# Side-chain swaps in a minibinder against a bacterial HIT domain protein

The surface covered by the binder ran from a short helix near the target's N-terminus across several neighbouring loops and strands. It was largely hydrophobic, with charged and polar groups among the nonpolar ones. The target was a bacterial HIT domain-containing protein, and the binder a helical minibinder of 89 residues.

Target sequence: MTDCVFCRIIATELPADVVAEDDEFLAFRDVQPRAKTHVLIVPKLHVDNLDGWLASGGSSDRMLTFVTTIAAQEGVSGRYRLITNVGEDAGQTVPHLHWHVLAGPRLPGF

Starting binder sequence: NKKKKKFEKYKDDLSVKKFEKALKKKIEKFKEEGDSKFSDRFLELFQKFFVKKFKKEVEKAKSEEEYEKVFEKLLKDFDEDLELLNYSQ

This is the structural model for those sequences.
């Protein structure tokens, strides 16, 4: 088995509730949602985190445009929280860059 | 041949229902024992994914031995893959 759970989801080796995708990115619902809307957004390219994405030369404009497209598709434009954790100390458990799009009443505090 | 016809009937509705029932039992046990908060929506999708996988794999089985190997393998894969998906995000 490949070690990265998100790479396996991208390759359709594991199932996911896919919201949308394009040639660079995939959006799917978190399996353990923490809010009414909880969507994960990942690049199809495996990079460990945001630092790795920038080092790879990836387009942050494309990535953030995809994020805002998903927020609009979910009906949460202007009312969502966007999080990415960089490193284990920050709570990153899957070493593949992913964003959480969270929305709904009473989002968890910092 | 008589043995082949019996095996093909076994592969159809009955075997898929048996596999699906086994997965439902695994999900019920996982919910009772697990600390995980997997959504019901995801668990249903996960179960359907494996039922589809079983239907595909069992079609390739040419004997009861091959059927049993597919059955056991996919039940094991189900457990292993669910554990991988039990990630905290």
């Amino acid at each position: 088995m490949t070690d990265c759970v998100f790479c396996r989801i991208i390759a359709t080796e594991l199932p996911a509730d896919v919201v949308a995708e394009d040639d660079e990115f995939l959006a799917f619902r978190d399996v353990q949602p923490r809010a009414k809307t909880h969507v994960l957004i990942v690049p199809k390219l495996h990079v460990d985190n945001l630092d790795g994405w920038l080092a790879s030369g990836g387009s942050s404009d494309r990535m953030l445009t995809f994020v805002t497209t998903i927020a609009a598709q979910e009906g949460v434009s202007g009312r969502y929280r966007l999080i990415t954790n960089v490193g284990e100390d920050a709570g990153q458990t899957v070493p593949h860059l992913h964003w959480h799009v969270l929305a709904g009443p009473r989002l968890p505090g910092f | 041949n008589k043995k082949k016809k019996k095996f093909e009937k076994y592969k159809d509705d009955l075997s898929v229902k048996k596999f699906e029932k086994a997965l439902k039992k695994k999900i019920e046990k996982f919910k009772e024992e697990g600390d995980s908060k997997f959504s019901d929506r995801f668990l249903e999708l996960f179960q359907k994914f494996f039922v589809k996988k079983f239907k595909k794999e069992v079609e390739k089985a040419k004997s009861e031995e091959e059927y049993e190997k597919v059955f056991e393998k996919l039940l094991k894969d189900f457990d292993e893959d669910l554990e991988l998906l039990n990630y905290s995000q």

At the start, the binder's second helix and the loop before it lay along the target's Leu14 to Asp17 and Val31 to Pro33. Its third helix and tail reached the target's Val5, Phe6, Arg8 and Ile9.

All structures and binding effects described here were computed, and none was measured. Each design made one or more swaps in the current lead, the best binder up to that point, and was compared with it.

## Design 1: L45I

Leu45, in the binder's second helix, rested against the target's Pro15, Ala16 and Asp17. Swapping it for isoleucine was predicted to be advantageous, and this design became the current lead. Ile45 touched only Asp17, so the contacts did not explain the gain.

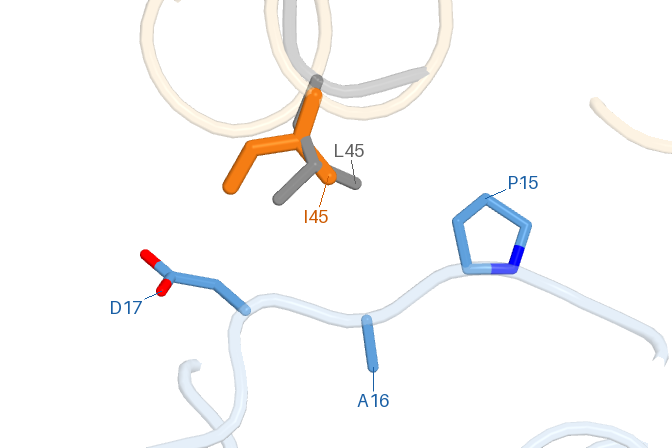
L45I beside the target's Pro15, Ala16 and Asp17, with the old side chain in gray, the new one in orange and target residues in blue. Here and below, any dashes link polar atoms that lie close in one sampled model; a bond that most other predictions lack is treated as absent in the text.

## Design 2: F38W, R41F, F42M, F49H

The binder's Phe38 and Phe42 touched the target's Val31, Arg41 formed a salt bridge with its Asp17, and Phe49 covered its Leu14 and Pro15. Predicted binding was greatly reduced. Phe41 could not form the salt bridge, His49 left Leu14, and the binder's Ser39 lost its backbone hydrogen bond to Val31. Any of these losses may have contributed.

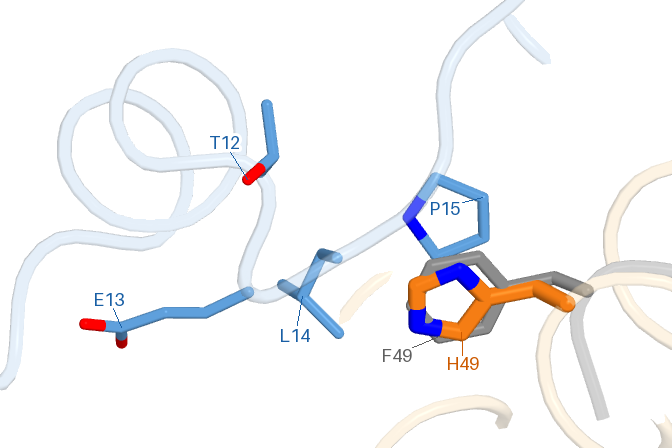
F49H with the target's Thr12, Glu13, Leu14 and Pro15.

## Design 3: S88M

Ser88, in the binder's tail, only grazed the target's Asp30 and Val31. Methionine was predicted to be tolerated, and the lead stayed the same. Met88 reached the target's Val5 and Phe6, while the binder's Gln89 gained a backbone hydrogen bond to the target's Thr93. The binder's Leu85 slipped off the target's Leu14, perhaps cancelling those gains.

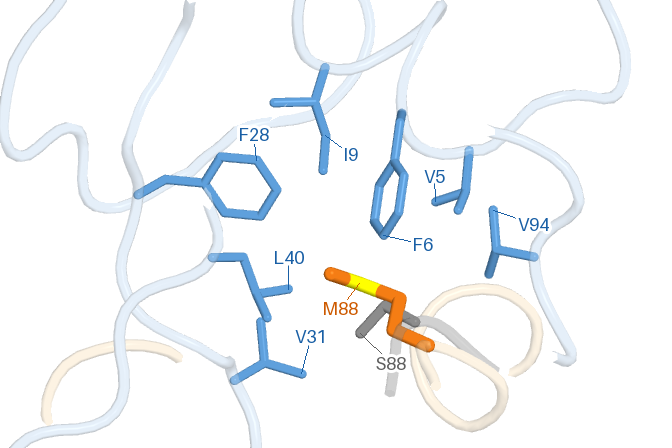
S88M among target residues including Val5, Phe6, Phe28 and Val94.

## Design 4: K37W, F38T, F49M, L85I

Lys37 brushed the target's Val31 and Gln32, Phe38 lay on Val31, Phe49 on Leu14 and Pro15, and Leu85 on Ile9 and Leu14. This combination was far inferior by the score. No reliable bound arrangement emerged, leaving no new contacts to interpret. Altering several hydrophobic supports at once may have been too disruptive.

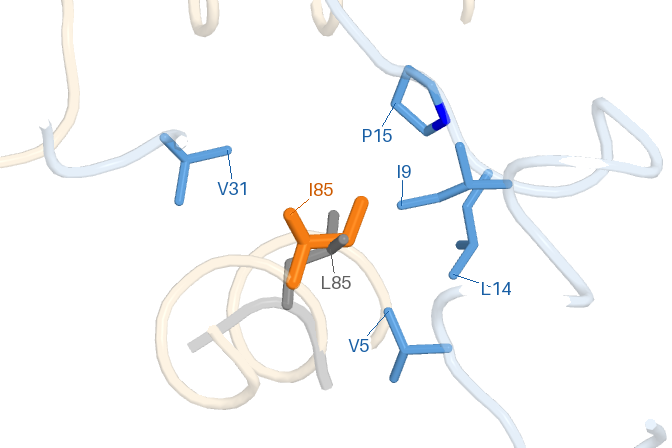
L85I with the target's Val5, Ile9, Leu14, Pro15 and Val31.

## Design 5: K69E

Lys69, in the binder's third helix, had no lasting contact with the target. Reversing its charge left predicted binding essentially unchanged, and the swap was not kept. Glu69 also stayed clear of the target, which probably explains the lack of effect.

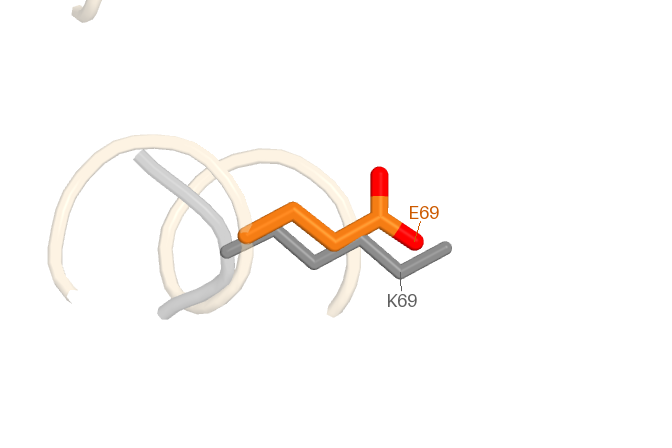
K69E, with no target residue near enough to be drawn.

## Design 6: F42W

Phe42, in the binder's second helix, leaned on the target's Val31. Enlarging it to tryptophan was predicted to be damaging. Trp42 still touched Val31 but found no new partner, suggesting that the bulkier indole fitted this space less well.

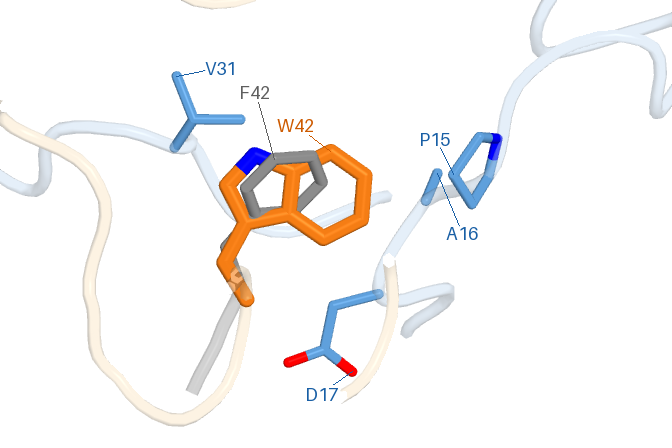
F42W with the target's Pro15, Ala16, Asp17 and Val31.

## Design 7: K37N, F49H, N86K, S88M

Lys37 and Ser88 lay lightly against the target around Val31, Asn86 hydrogen-bonded to its Gln32, and Phe49 covered its Leu14 and Pro15. Together the swaps were predicted to be tolerated, without displacing the lead.

The backbones of Asn37 and Lys86 bonded to Gln32, and Met88 settled among the target's Val5, Phe6, Phe28, Val31 and Val94. His49 and the binder's Leu85 both lost Leu14, so gains and losses may have balanced.

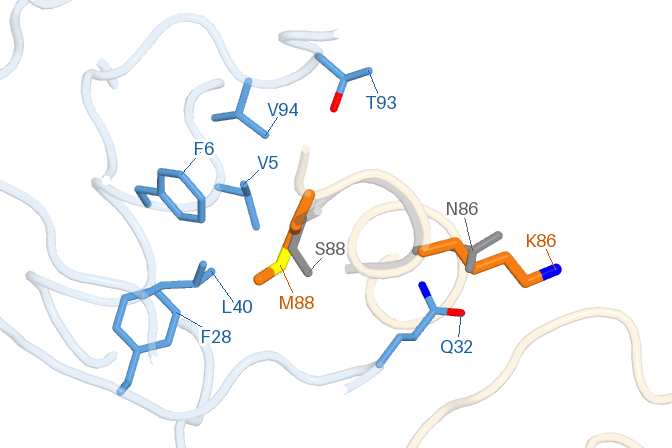
S88M and N86K near the target's Val5, Phe6, Phe28, Gln32 and Val94.

## Design 8: L85Q

Leu85, in the binder's third helix, sat against the target's Ile9 and Leu14. With glutamine there, predicted binding was reduced. Gln85 hydrogen-bonded to the backbone of the target's Pro15 but gave up the hydrophobic packing. A polar group must shed water to make such a bond, so the exchange probably did not pay.

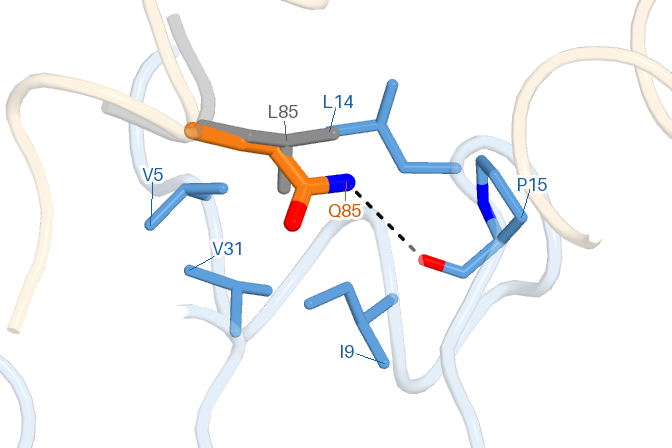
L85Q with the target's Val5, Ile9, Leu14, Pro15 and Val31.

## Design 9: S39A, F42K, F49Y, L85K

Ser39 bonded backbone to backbone with the target's Val31 and touched its Pro33. Phe42 met Val31, Phe49 met Leu14 and Pro15, and Leu85 met Ile9 and Leu14. The set was predicted to be severely damaging.

Tyr49 kept its packing and added a hydrogen bond to the backbone of the target's Thr12. However, Ala39 lost the bond to Val31, and Lys85 hardly reached the target. Placing two lysines at hydrophobic sites was a plausible cause, though no swap was isolated.

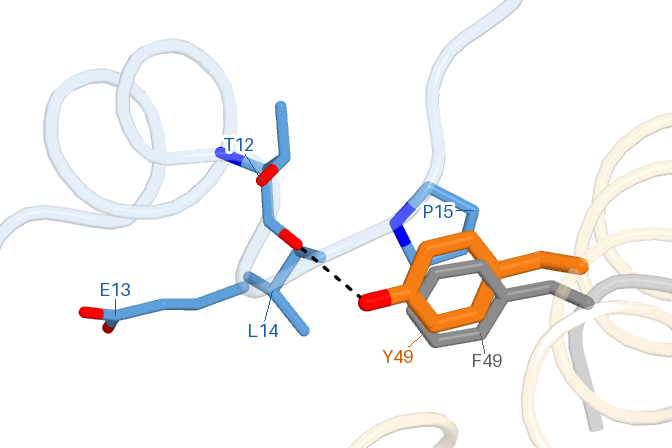
F49Y with the target's Thr12, Glu13, Leu14 and Pro15.

## Design 10: F49L

The ring of Phe49, in the binder's second helix, spanned the target's Leu14 and Pro15. The leucine version was far inferior by the score. Leu49 held only Pro15, and the binder's Ser39 lost touch with the target's Pro33. Although still hydrophobic, leucine apparently lacked the reach and flat face that suited this loop.

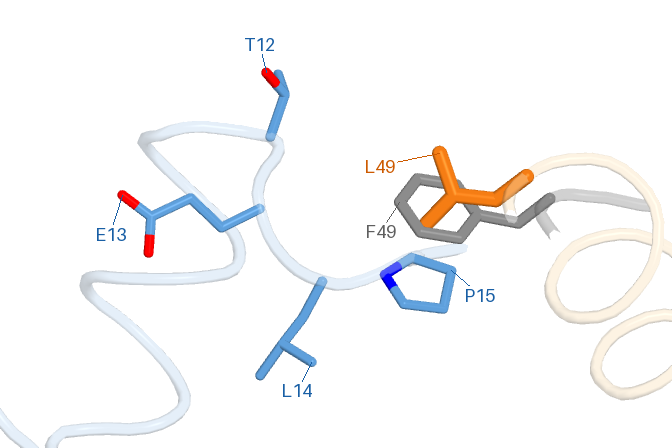
F49L with the target's Thr12, Glu13, Leu14 and Pro15.

## Design 11: F42K

Here lysine alone replaced the Phe42 ring that rested on the target's Val31. Predicted binding was sharply reduced. Lys42 still touched Val31, but the binder's Ser39 lost both its backbone bond to that residue and its contact with the target's Pro33. A flexible, charged chain probably could not brace the neighbouring binder loop as the ring had.

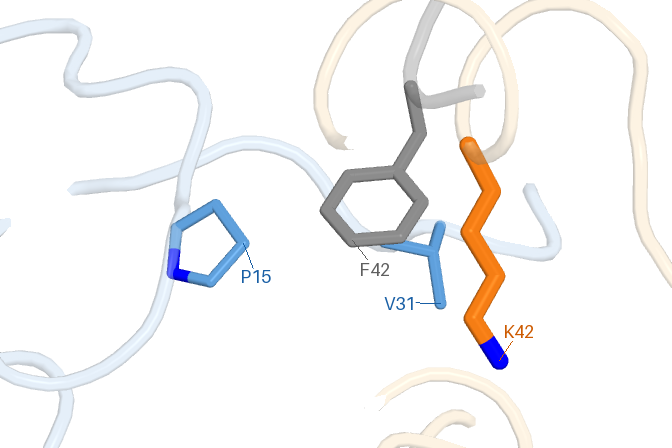
F42K with the target's Pro15 and Val31.

## Design 12: S88L

Ser88, only just in contact with the target's Asp30 and Val31, became leucine. The swap was predicted to be damaging. Leu88 reached the target's Val5, Phe6 and Val31, so the contacts offered no clear reason. Since methionine had been tolerated, the branched shape may have mattered more than hydrophobicity.

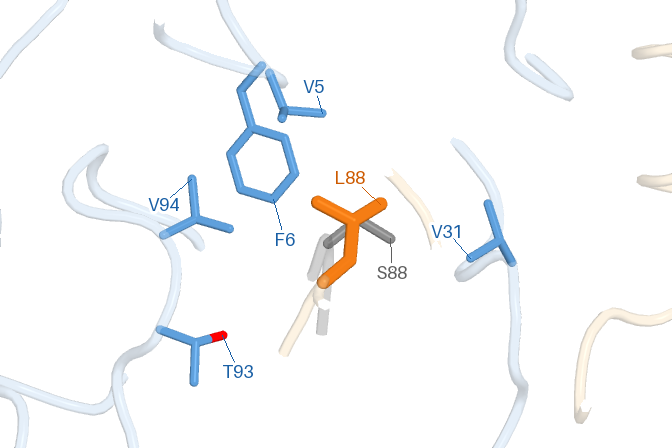
S88L with the target's Val5, Phe6, Val31, Thr93 and Val94.

## Design 13: F38Y, F42P, D81E, L85M

Phe38 and Phe42 shared the target's Val31, Asp81 formed a salt bridge with its Arg8, and Leu85 touched its Ile9 and Leu14. By the score, the result was greatly inferior.

Glu81 preserved the salt bridge, but Tyr38 moved to the target's Pro33, Ala35 and Lys36, and Met85 moved to Val31. Proline lacks the backbone NH used in helical hydrogen bonding, so Pro42 may also have distorted the second helix. The individual effects could not be separated.

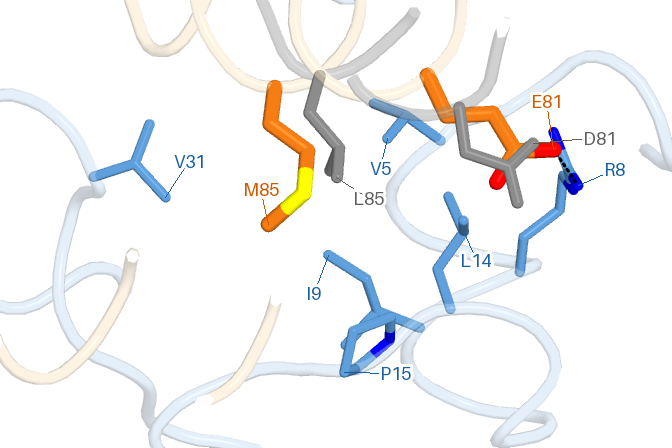
L85M and D81E with target residues including Arg8, Ile9, Leu14 and Val31.

## Design 14: S36A, K37N, N86K, S88M

Ser36 had no stable target contact, Lys37 and Ser88 skimmed the target around Val31, and Asn86 hydrogen-bonded to its Gln32. Predicted binding was improved, and all four swaps entered the current lead.

Ala36 grazed Gln32, and the backbones of Asn37 and Lys86 bonded to it. Met88 lay against the target's Phe6, Phe28 and Val94, while the binder's Gln89 paired with the backbone of the target's Thr93. Design 7 had shared three of these swaps, so keeping Phe49, adding Ala36, or both presumably made the difference.

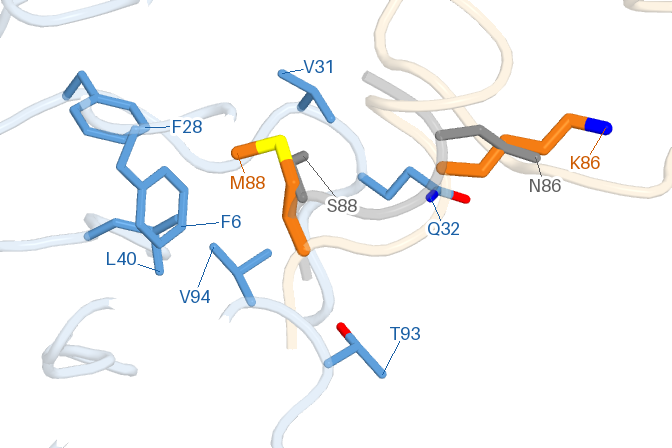
S88M and N86K near the target's Phe6, Phe28, Gln32, Thr93 and Val94.

## Design 15: F38N, F42W, I45Q, F46R

Phe38 touched the target's Val31 and Gln32, Phe42 its Val31, Ile45 its Asp17 and Phe46 its Pro15. The four swaps were predicted to be highly damaging, and the complex could not be modelled with confidence. Three nonpolar side chains had become polar or charged, probably stripping away much of the binder's hydrophobic face.

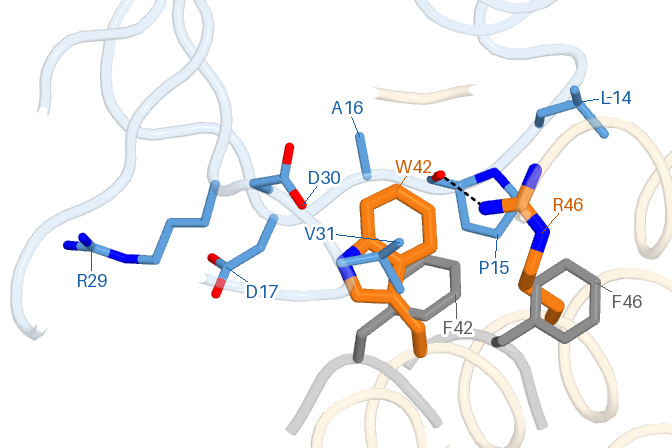
F42W and F46R with target residues including Leu14, Pro15, Asp17 and Val31.

## Design 16: Y87N

In the starting binder, Tyr87 had nestled among the target's Val5, Phe6, Val31, Leu40 and Val94. In the current lead, it made a backbone hydrogen bond to the target's Thr93 instead. Asparagine left predicted binding about the same and was not adopted. Asn87 kept that bond, which plausibly needed no particular side chain.

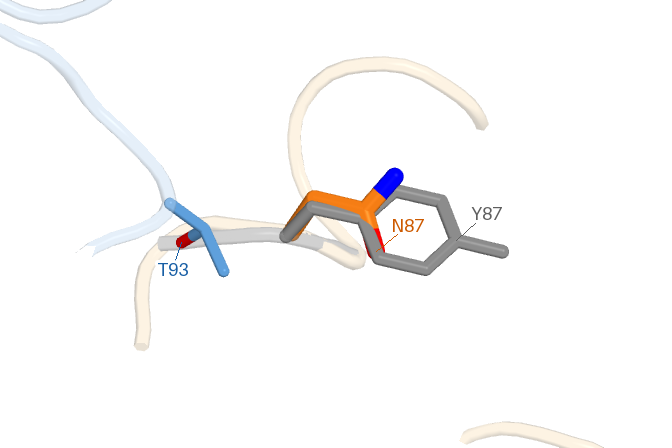
Y87N beside the target's Thr93.

## Design 17: F42L

Leucine, smaller but still nonpolar, took the place of Phe42 against the target's Val31. Predicted binding was heavily reduced. Leu42 touched the target's Ala16 as well as Val31, but in the preceding binder loop Asn37 lost its bond to the target's Gln32 and Ser39 left Pro33. As with lysine, removing the ring seemed to unsettle that loop.

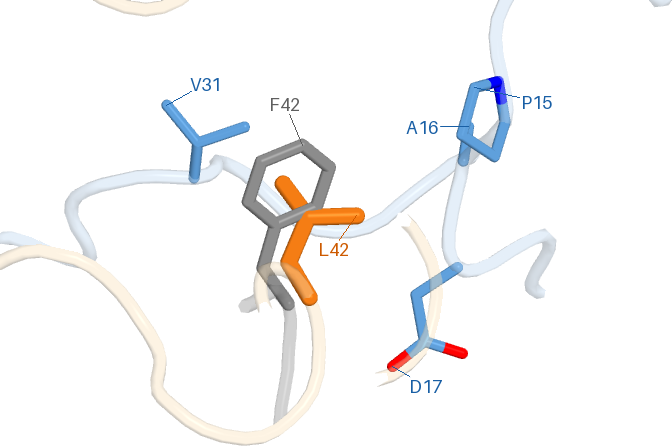
F42L with the target's Pro15, Ala16, Asp17 and Val31.

## Design 18: D81W

Asp81, in the binder's third helix, paired with the target's Arg8 and touched its Leu14. Tryptophan made the design inferior by the score. Trp81 lay across the target's Val5, Arg8 and Leu14, but the salt bridge was gone and the binder's Leu85 lost contact with Val5. The extra nonpolar surface apparently did not replace the charge pairing.

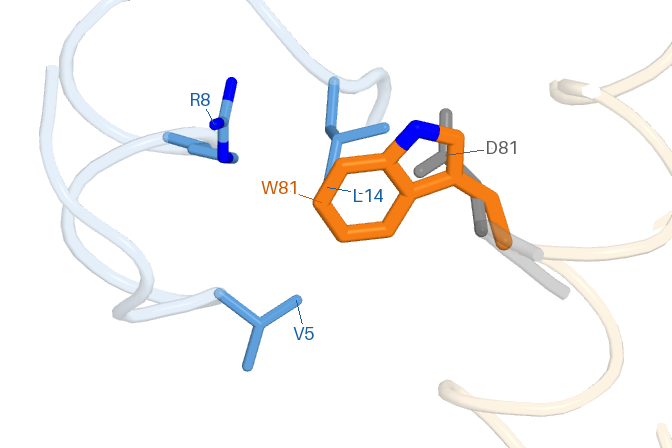
D81W with the target's Val5, Arg8 and Leu14.

## Design 19: F42Y

Tyrosine added a hydroxyl to the Phe42 ring that lay on the target's Val31. This swap was predicted to be advantageous and gave a new lead. Tyr42 kept Val31, pressed against the target's Pro15 and hydrogen-bonded to its backbone. Unlike tryptophan, lysine or leucine, it retained the original ring shape, so it probably gained a polar bond without sacrificing fit.

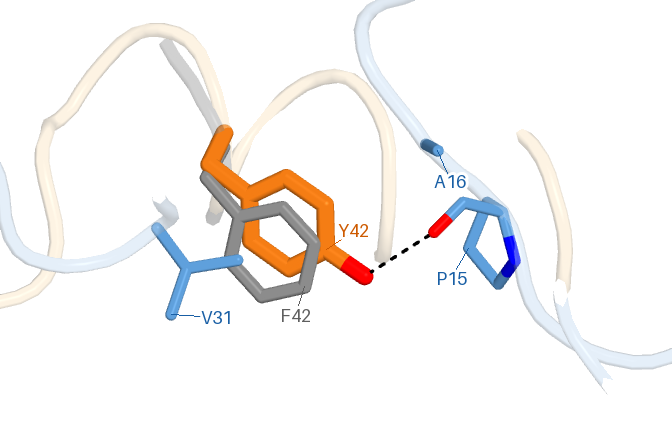
F42Y with the target's Pro15, Ala16 and Val31.

## What the predictions favored for this target

Design 19 was the best overall, carrying S36A, K37N, F42Y, L45I, N86K and S88M. It was far superior to the starting binder by the score, and its interface was modelled with confidence.

Final binder sequence: NKKKKKFEKYKDDLSVKKFEKALKKKIEKFKEEGDANFSDRYLEIFQKFFVKKFKKEVEKAKSEEEYEKVFEKLLKDFDEDLELLKYMQ

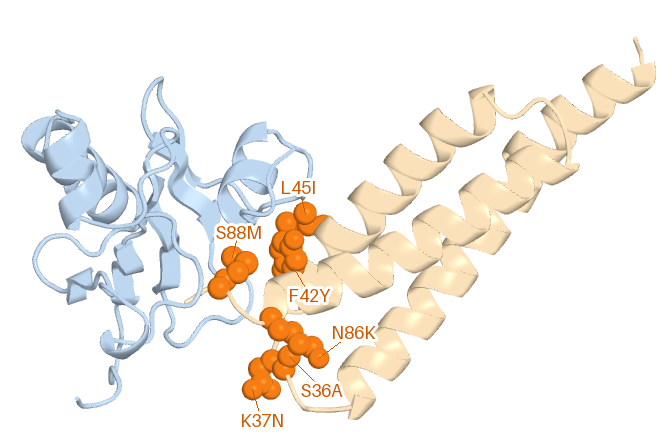
The final complex, with the target in pale blue, the binder in pale orange and side chains that differ from the start as orange spheres.

The predictions favored an aromatic face over the target's Leu14, Pro15 and Val31, formed by the binder's Phe38, Tyr42, Phe46 and Phe49. The evidence was clearest at position 42, where a six-membered ring did well and tyrosine did best, and at 49, where phenylalanine far outperformed leucine. Positions 38 and 46 were changed only in combinations. Isoleucine was preferred to leucine at 45, and leucine to glutamine at 85.

Around that face, the favored design paired the binder's Asp81 with the target's Arg8, and its Arg41 with the target's Asp17. Backbone hydrogen bonds tied binder positions 37 and 86 to the target's Gln32, 39 to Val31, and 87 and 89 to Thr93. Met88 covered the target's Val5 and Phe6, though it gave no predicted gain alone. Positions 69 and 87 tolerated the swaps tried.

The predictions argued against leucine at 42, 49 or 88, tryptophan at 42 or 81, and lysine at 42. More broadly, they discouraged trading hydrophobic packing for a polar contact, and favored a hydrogen bond added while the packing stayed in place.